# Antibody substitutions against a DUF3574 protein

The target is a DUF3574 domain-containing protein from Beijerinckiaceae.

Target sequence: MMGHNGSALVCPSQTRPMAKIELLFGAQRRNSVPVSDEEWETFLATEVTPRFPDGLTVLTGYGQWRDGAGRLIKETSRLLLIWYSPEAGDTRIEVIRTAYKASFGQESVLRADGAPACVSF

Starting Fv, with heavy (HC) and light (LC) chains each numbered sequentially: VH: EVQLVQSGAEVKKPGASVKVSCKASGYDFRYSLLYWVRQAPGQGLEWIGEIWVGSGYTNFNEKFKSRATLTVDTSTSTAYLELSSLRSEDTAVYYCARRFLEGYWGQGTLVTVSS VL: DIQMTQSPSSLSASVGDRVTITCKASQNIDLALAWFQQKPGKAPKGLIYSAIILESGVPSRFSGSGSGTDFTLTISSLQPEDFATYYCQQFNYGSITFGQGTKVEIK

Predicted starting complex, target first:
């Protein structure tokens, strides 16, 4: 299995090179009502799953960060972890980030791209 | 296969209320963000408000906030717009629509307000 | 409120022409823009989601571009069924706003 992106990544038999993306979603909302589990599930089903139908993982935790006005925000946070073939990933990821910010009034959705790895399912 | 089917045309007098229904089929209604838009004759599109079906959370265009109510009945997969204190300028076709991927629209409901 | 200014308000074109319609937002909306087509007596139909994603079943002659404040819908080779009114829609948090529409007519 050969590397993409100009890398010489050589994967063992039965594996393939894939990219990993981590997105962090804060639940705090401008009107002080947090993003509910139902609203999160709607967002996931309509904006994320159709773009990454092969699988994803969500972890729920607690996060804090300083907003654009300098206020400390403490909130439920959701980590979306996806392994994907990178040929169209950047566009799909940016659509997801825009949709969340547009739906819930978030200033940002943290995006962390991982190094490619050899993956087997 | 996704369908949004709206209730029939209504004729109302000024000061009355109207309640328009929007029945959804072909998808899991709980996973929807629905919004309502109207279009006066020969005019463009005007957003009224939206509702997250699962939570009941709503946002409104400030123009309509005091007169519009959005509700859902998950047992019948139906969304409702109620608009009160009707005026002649409320004469329009009212649409329900689903946001997100593959935005589907209802067929529209003509509401005529005349004295 | 985010205002959407759509240009032009109308245009006349021939079959086969390249048609460009623009939409300008009064503030940054990232990719939170959609394009719709409406024919007389019909409900609007989605064309482009998130500024750049062609909706299922929409012909490839339609494309969307832009982000932030300036957006473009392009029809690369106009067909007879494309004579309609086109609207942009912003869906940034807290509101949905439409452009005033662009009527595309046969020359």

All structures and binding outcomes here are computed predictions, not measurements.

## Mutant 1: LC A32→F and LC Y93→N

LC A32, in CDR-L1, grazes target T98 and A102. LC Y93, in CDR-L3, lies along target A102 through G105 and forms a backbone-to-backbone hydrogen bond with A102.

Computed binding goes down sharply, so the starting design remains the baseline. No reliable complex emerges. Phenylalanine may crowd the target helix, or asparagine may cover too little of its end; this pair cannot separate the two.

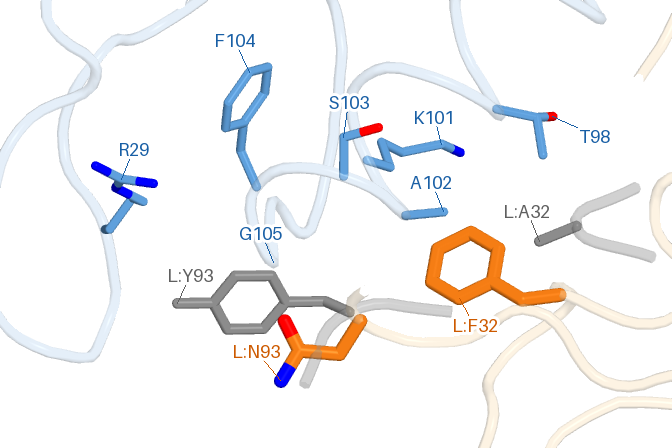
LC Y93→N and LC A32→F near target T98 and A102 through G105, with old side chains gray, new ones orange and target residues blue. The close-ups each come from a single predicted structure, whose polar contacts are dashed; the text counts only contacts that most of the models share.

## Mutant 2: LC N92→K

LC N92, in CDR-L3, makes only slight contact with target A102.

The substitution is predicted to be highly deleterious and is discarded. Without a dependable pose, the cause is unclear. Asparagine may help shape the loop that presents LC F91 and LC Y93 to the target.

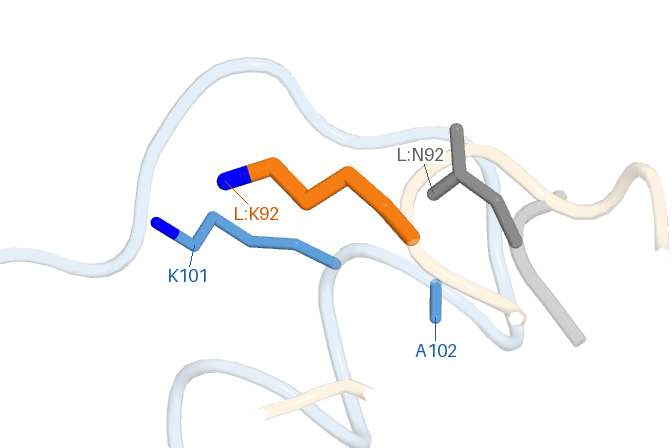
LC N92→K beside target K101 and A102.

## Mutant 3: LC Y49→W and LC N92→Q

The framework residue LC Y49 rests against target E47 and hydrogen-bonds to it, while LC N92 skims target A102.

The modelled interaction gets much weaker, and neither substitution is kept. The antibody cannot be placed with confidence. Tryptophan lacks tyrosine's hydroxyl and glutamine extends the amide's reach, so either could disturb the fit.

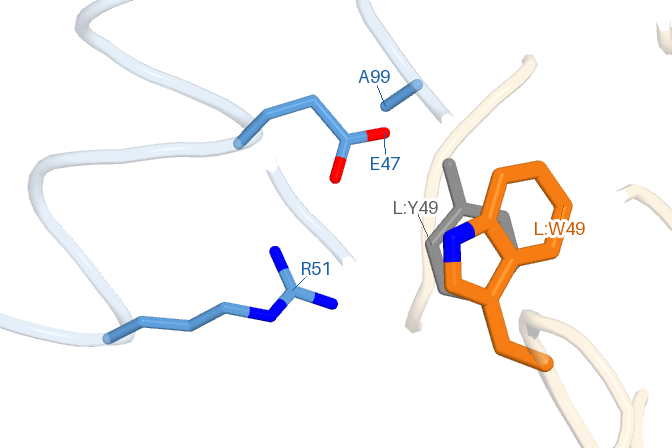
LC Y49→W near target E47, R51 and A99, with the mutant laid onto the earlier design's pose.

## Mutant 4: LC A32→Q

This substitution alone replaces the methyl group of LC A32, which lies just within reach of target T98 and A102.

Computed binding falls steeply, leaving the baseline unchanged. No trustworthy pose is found. The alanine probably occupies a space too tight for glutamine: light contact need not mean spare room.

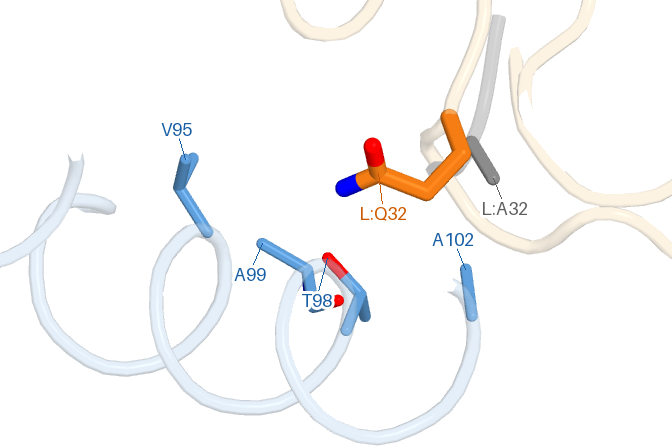
LC A32→Q facing target V95, T98, A99 and A102.

## Mutant 5: HC L101→P and LC N92→D

HC L101, in CDR-H3, leans on target P50. LC N92 sits at the edge of target A102.

Together they are predicted to be strongly deleterious and are dropped. The model yields no credible arrangement. Proline restricts the backbone and aspartate adds a charge, and either might unsettle its loop. Every mutant replacing LC N92 has fared badly, though only lysine has been tested alone.

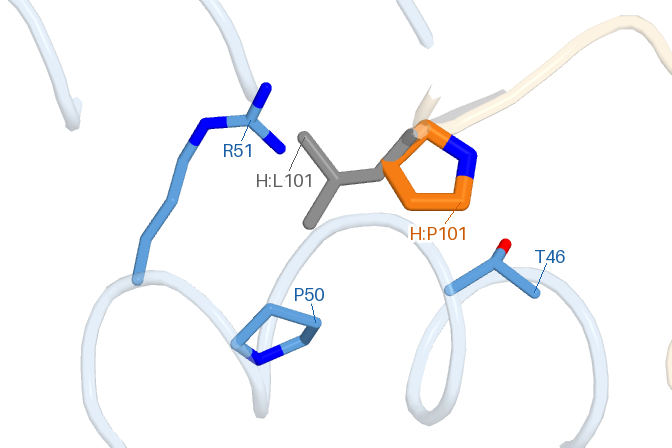
HC L101→P near target T46, P50 and R51.

## Mutant 6: LC I53→L

LC I53, in CDR-L2, brushes target T91 and V95.

Computed binding goes up, and this mutant becomes the baseline. Leucine settles against target R51 and V95. It has the same size as isoleucine but branches one carbon farther from the backbone, which probably lets it meet the valine and the arginine's aliphatic stem more closely.

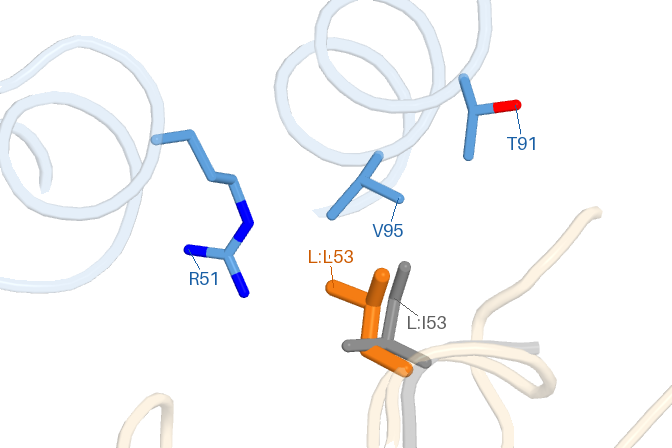
LC I53→L among target R51, T91 and V95.

## Mutant 7: LC S50→R

LC S50, a small CDR-L2 residue, sits against target V95.

The modelled interaction becomes far weaker, so serine stays. No convincing pose remains. Although target E47 and E94 offer negative charges nearby, a long, charged arginine probably cannot fit where serine meets a hydrophobic side chain.

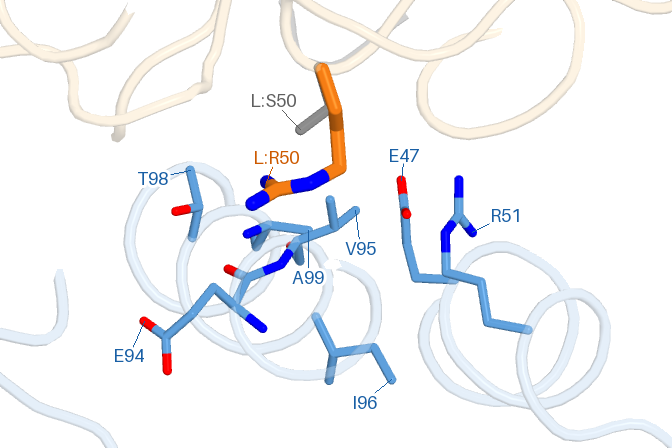
LC S50→R near target E47, R51, E94, V95 and T98, with the mutant laid onto the earlier design's pose.

## Mutant 8: HC S55→P and LC Y49→D

HC S55, in CDR-H2, touches and hydrogen-bonds to target E39. In the current baseline, LC Y49 lies against target E47 and R51 and hydrogen-bonds to the glutamate.

Computed binding goes down, and the pair is set aside. Proline only grazes target E38 and E39. Aspartate forms a salt bridge with target R51 but also brings its negative charge close to E47. LC D30 loses its packing against target T98, and LC L31 against E94 and V95. The new salt bridge apparently cannot repay these combined costs.

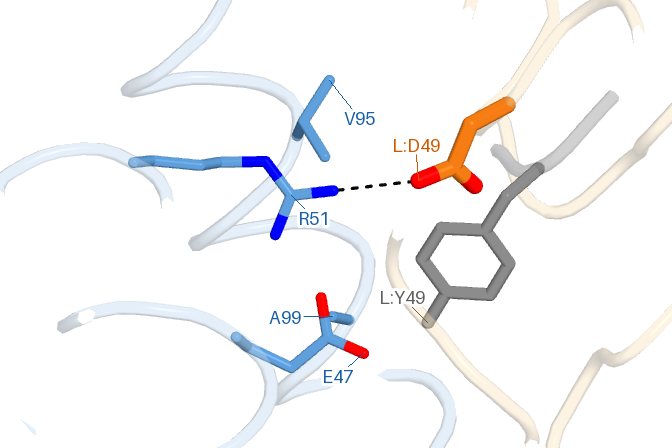
LC Y49→D near target E47, R51, V95 and A99.

## Mutant 9: HC Y31→L and LC D30→E

HC Y31, in CDR-H1, covers target E41 and T42. LC D30, in CDR-L1, contacts target T98 and forms a salt bridge with K101.

The pair is predicted to be highly beneficial, and both substitutions join LC L53 in the new baseline. HC L31 touches target E41. LC E30 retains the packing and salt bridge and adds a hydrogen bond to target T98, while HC Y57 gains contact with target V33. Glutamate's extra methylene may let it serve both threonine and lysine, but the gain cannot be assigned to either substitution alone.

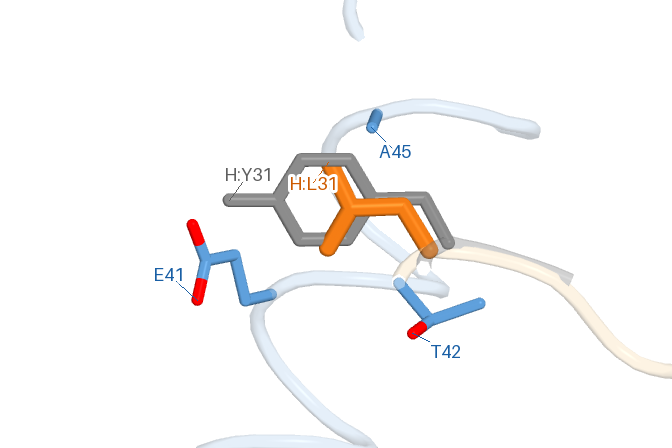
HC Y31→L beside target E41, T42 and A45.

## Mutant 10: LC L31→V

LC L31, in CDR-L1, nestles against target E94, V95 and T98.

Computed binding drops substantially, and leucine is retained. Valine keeps only the contact with target T98, and LC I52 loses its packing against target V95. Leucine's length and shape seem necessary to span this turn of helix.

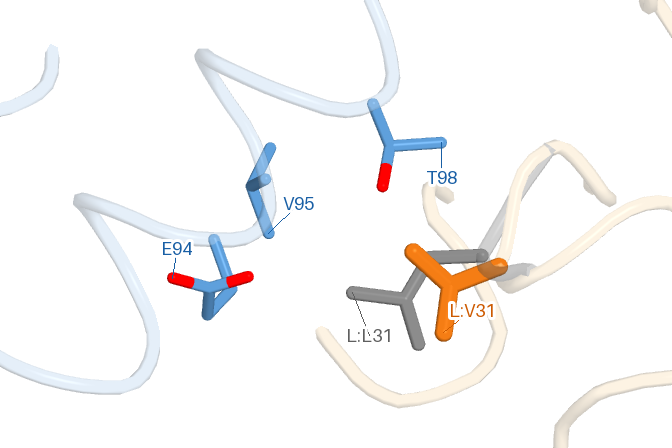
LC L31→V opposite target E94, V95 and T98.

## Mutant 11: HC F100→Q and LC A32→Q

HC F100, in CDR-H3, presses against target T46 and E47. LC A32 lightly contacts target T98 and A102.

The modelled interaction gets much weaker, and the baseline stands. No reliable pose is obtained. LC A32→Q was already highly deleterious alone in an earlier baseline, so this result says little about the value of the phenylalanine.

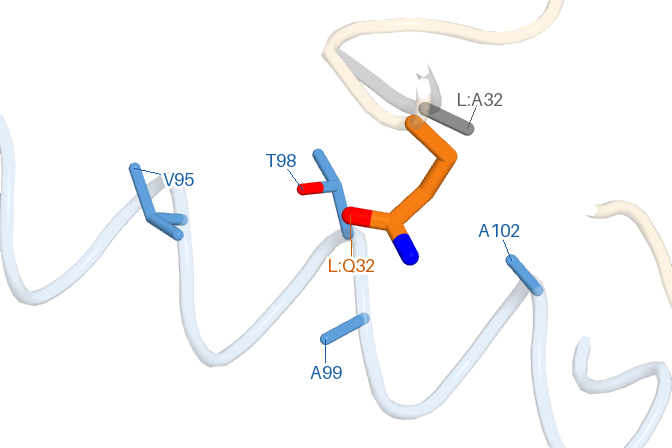
LC A32→Q near target V95, T98, A99 and A102.

## Mutant 12: HC S55→V and LC E30→H

HC S55 hydrogen-bonds to target E39. LC E30 hydrogen-bonds to target T98 and pairs with the charge of K101.

This combination is predicted to be severely deleterious and is not carried forward. The position of the antibody becomes uncertain. Valine has no hydroxyl and histidine no negative charge, so the loss of either polar anchor could be responsible.

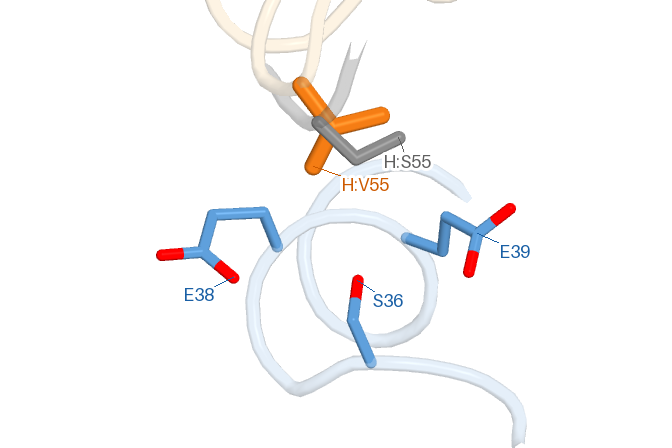
HC S55→V near target S36, E38 and E39.

## Mutant 13: LC A32→Y

Tyrosine replaces LC A32, the small residue facing target T98 and A102.

Computed binding goes far down, so alanine remains. The model finds no dependable complex, as with phenylalanine and glutamine here. All are considerably larger than alanine, which points to crowding as the shared cause.

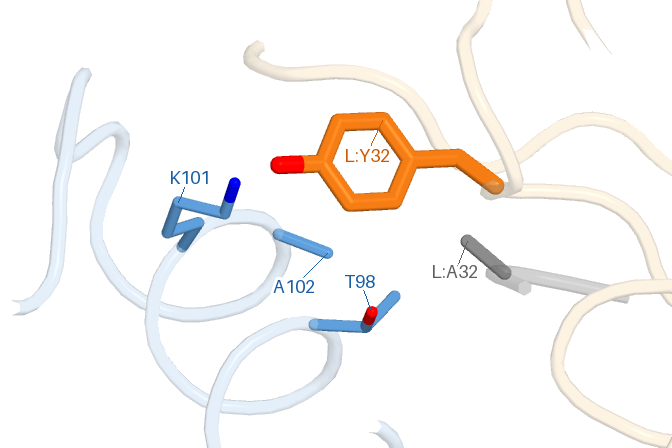
LC A32→Y beside target T98, K101 and A102.

## Mutant 14: HC R30→H and HC L31→A

In CDR-H1, HC R30 glances off target T42 and HC L31 rests on target E41.

The modelled interaction weakens greatly, and both substitutions are discarded. Histidine just reaches target E38, while alanine contacts target T42 and hydrogen-bonds to it through the backbone. HC Y57 loses its packing against target V33, and LC Y93 against target R30. Shorter side chains may shift the antibody, and removing arginine may reduce attraction to this acidic helix; their separate effects are unresolved.

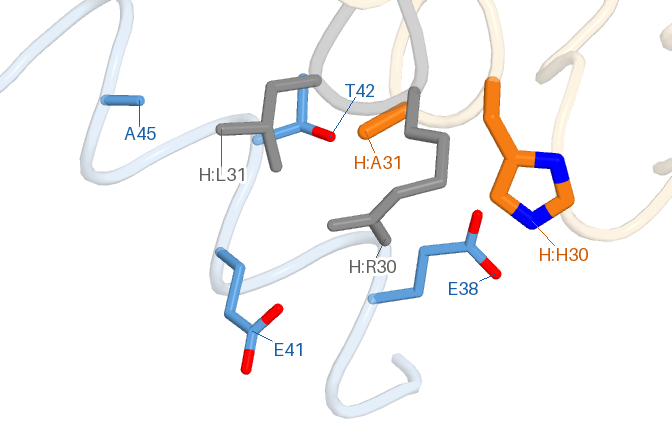
HC L31→A and HC R30→H along target E38, E41, T42 and A45.

## Mutant 15: LC L53→Y

In the current baseline, LC L53 lies against target V95.

Tyrosine is predicted to be very deleterious, and the baseline keeps leucine. The ring still contacts target V95, and HC L101 gains packing against target P50. However, LC I52 loses its packing against target V95, and HC Y57 its hydrogen bond to target N31. The bulkier side chain may tilt the antibody, disturbing even distant contacts.

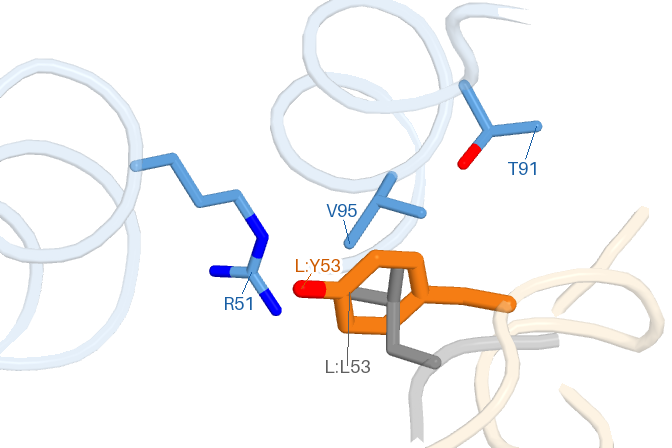
LC L53→Y near target R51, T91 and V95.

## Mutant 16: HC W52→Y

HC W52, in CDR-H2, spreads across target E39, T42, S103 and F104, bridging the two helical stretches.

Computed binding goes down by a wide margin, so tryptophan stays. Tyrosine retains target E39 and F104 but loses T42 and S103. HC Y57 also gives up its hydrogen bond to target N31 and its contact with V33. A single ring appears too small for the surface that indole covers.

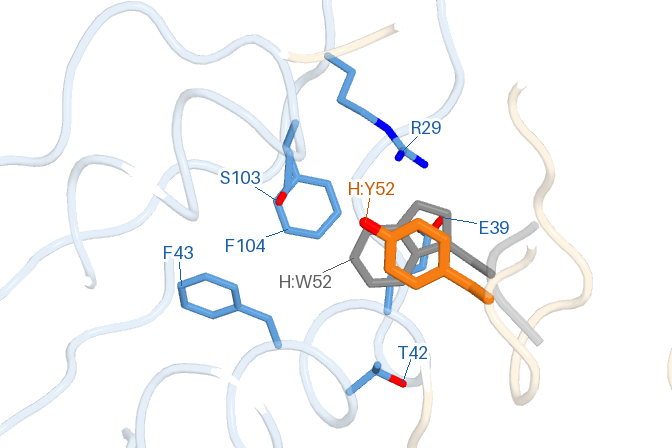
HC W52→Y among target E39, T42, S103 and F104.

## Mutant 17: LC L31→H

Histidine replaces LC L31, which fits against target E94, V95 and T98.

The modelled interaction is much weaker, and the mutant is not adopted. Histidine merely skims target T98. LC E30 loses its hydrogen bond to that residue, while packing is lost between LC I52 and target V95 and between HC Y57 and target V33. New contacts, of HC L31 with target T42 and A45 and of LC Y49 with target V95, do not compensate. Like valine, the flat, polar ring seems unable to reproduce leucine's fit.

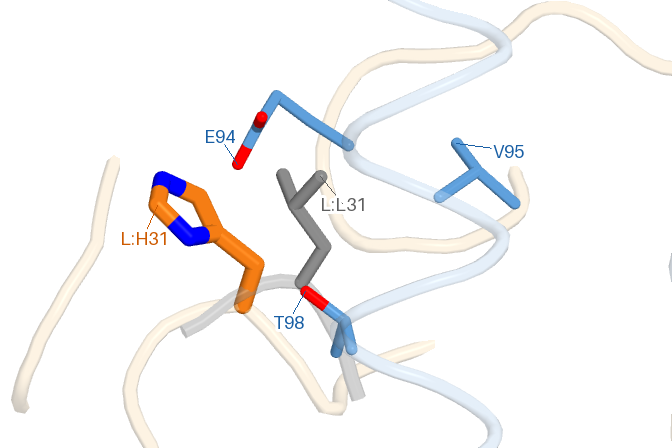
LC L31→H opposite target E94, V95 and T98.

## The resulting design

The best design is mutant 9, carrying LC I53→L, HC Y31→L and LC D30→E. Its computed binding is far stronger than that of the starting design, although the modelled interface is only moderately confident.

Final sequence: VH: EVQLVQSGAEVKKPGASVKVSCKASGYDFRLSLLYWVRQAPGQGLEWIGEIWVGSGYTNFNEKFKSRATLTVDTSTSTAYLELSSLRSEDTAVYYCARRFLEGYWGQGTLVTVSS VL: DIQMTQSPSSLSASVGDRVTITCKASQNIELALAWFQQKPGKAPKGLIYSAILLESGVPSRFSGSGSGTDFTLTISSLQPEDFATYYCQQFNYGSITFGQGTKVEIK

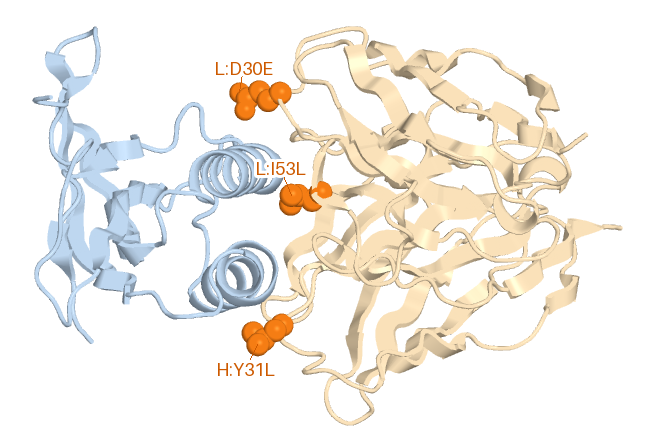
The final complex, with the target pale blue, the antibody pale orange and side chains that differ from the start shown as orange spheres.

## What the predictions favor

On the target helix bearing V95 and T98, the predictions favor closely fitted aliphatic side chains: leucine at LC 31 and LC 53, alongside LC I52. Small residues suit LC 32 and LC 50. Glutamate at LC 30 reaches both target T98 and K101, though its predicted benefit is seen only together with HC L31.

Aromatic residues cover much of the remaining surface. HC W52 bridges the helices, HC F100 meets target T46 and E47, LC F91 and LC Y93 cover the helix end around target A102, and HC Y57 reaches target R29, N31 and V33. Of these, only the tryptophan is tested alone. The best model also keeps hydroxyl groups opposite target glutamates, with HC S55 at E39 and LC Y49 at E47.

The predictions argue against adding bulk at LC 32, LC 50 or LC 53, shrinking HC W52, and replacing LC L31 or LC N92. Less certainly, they discourage a negative charge beside target E47. Overall, they favor small adjustments of reach and branching that preserve the existing chemistry and contacts.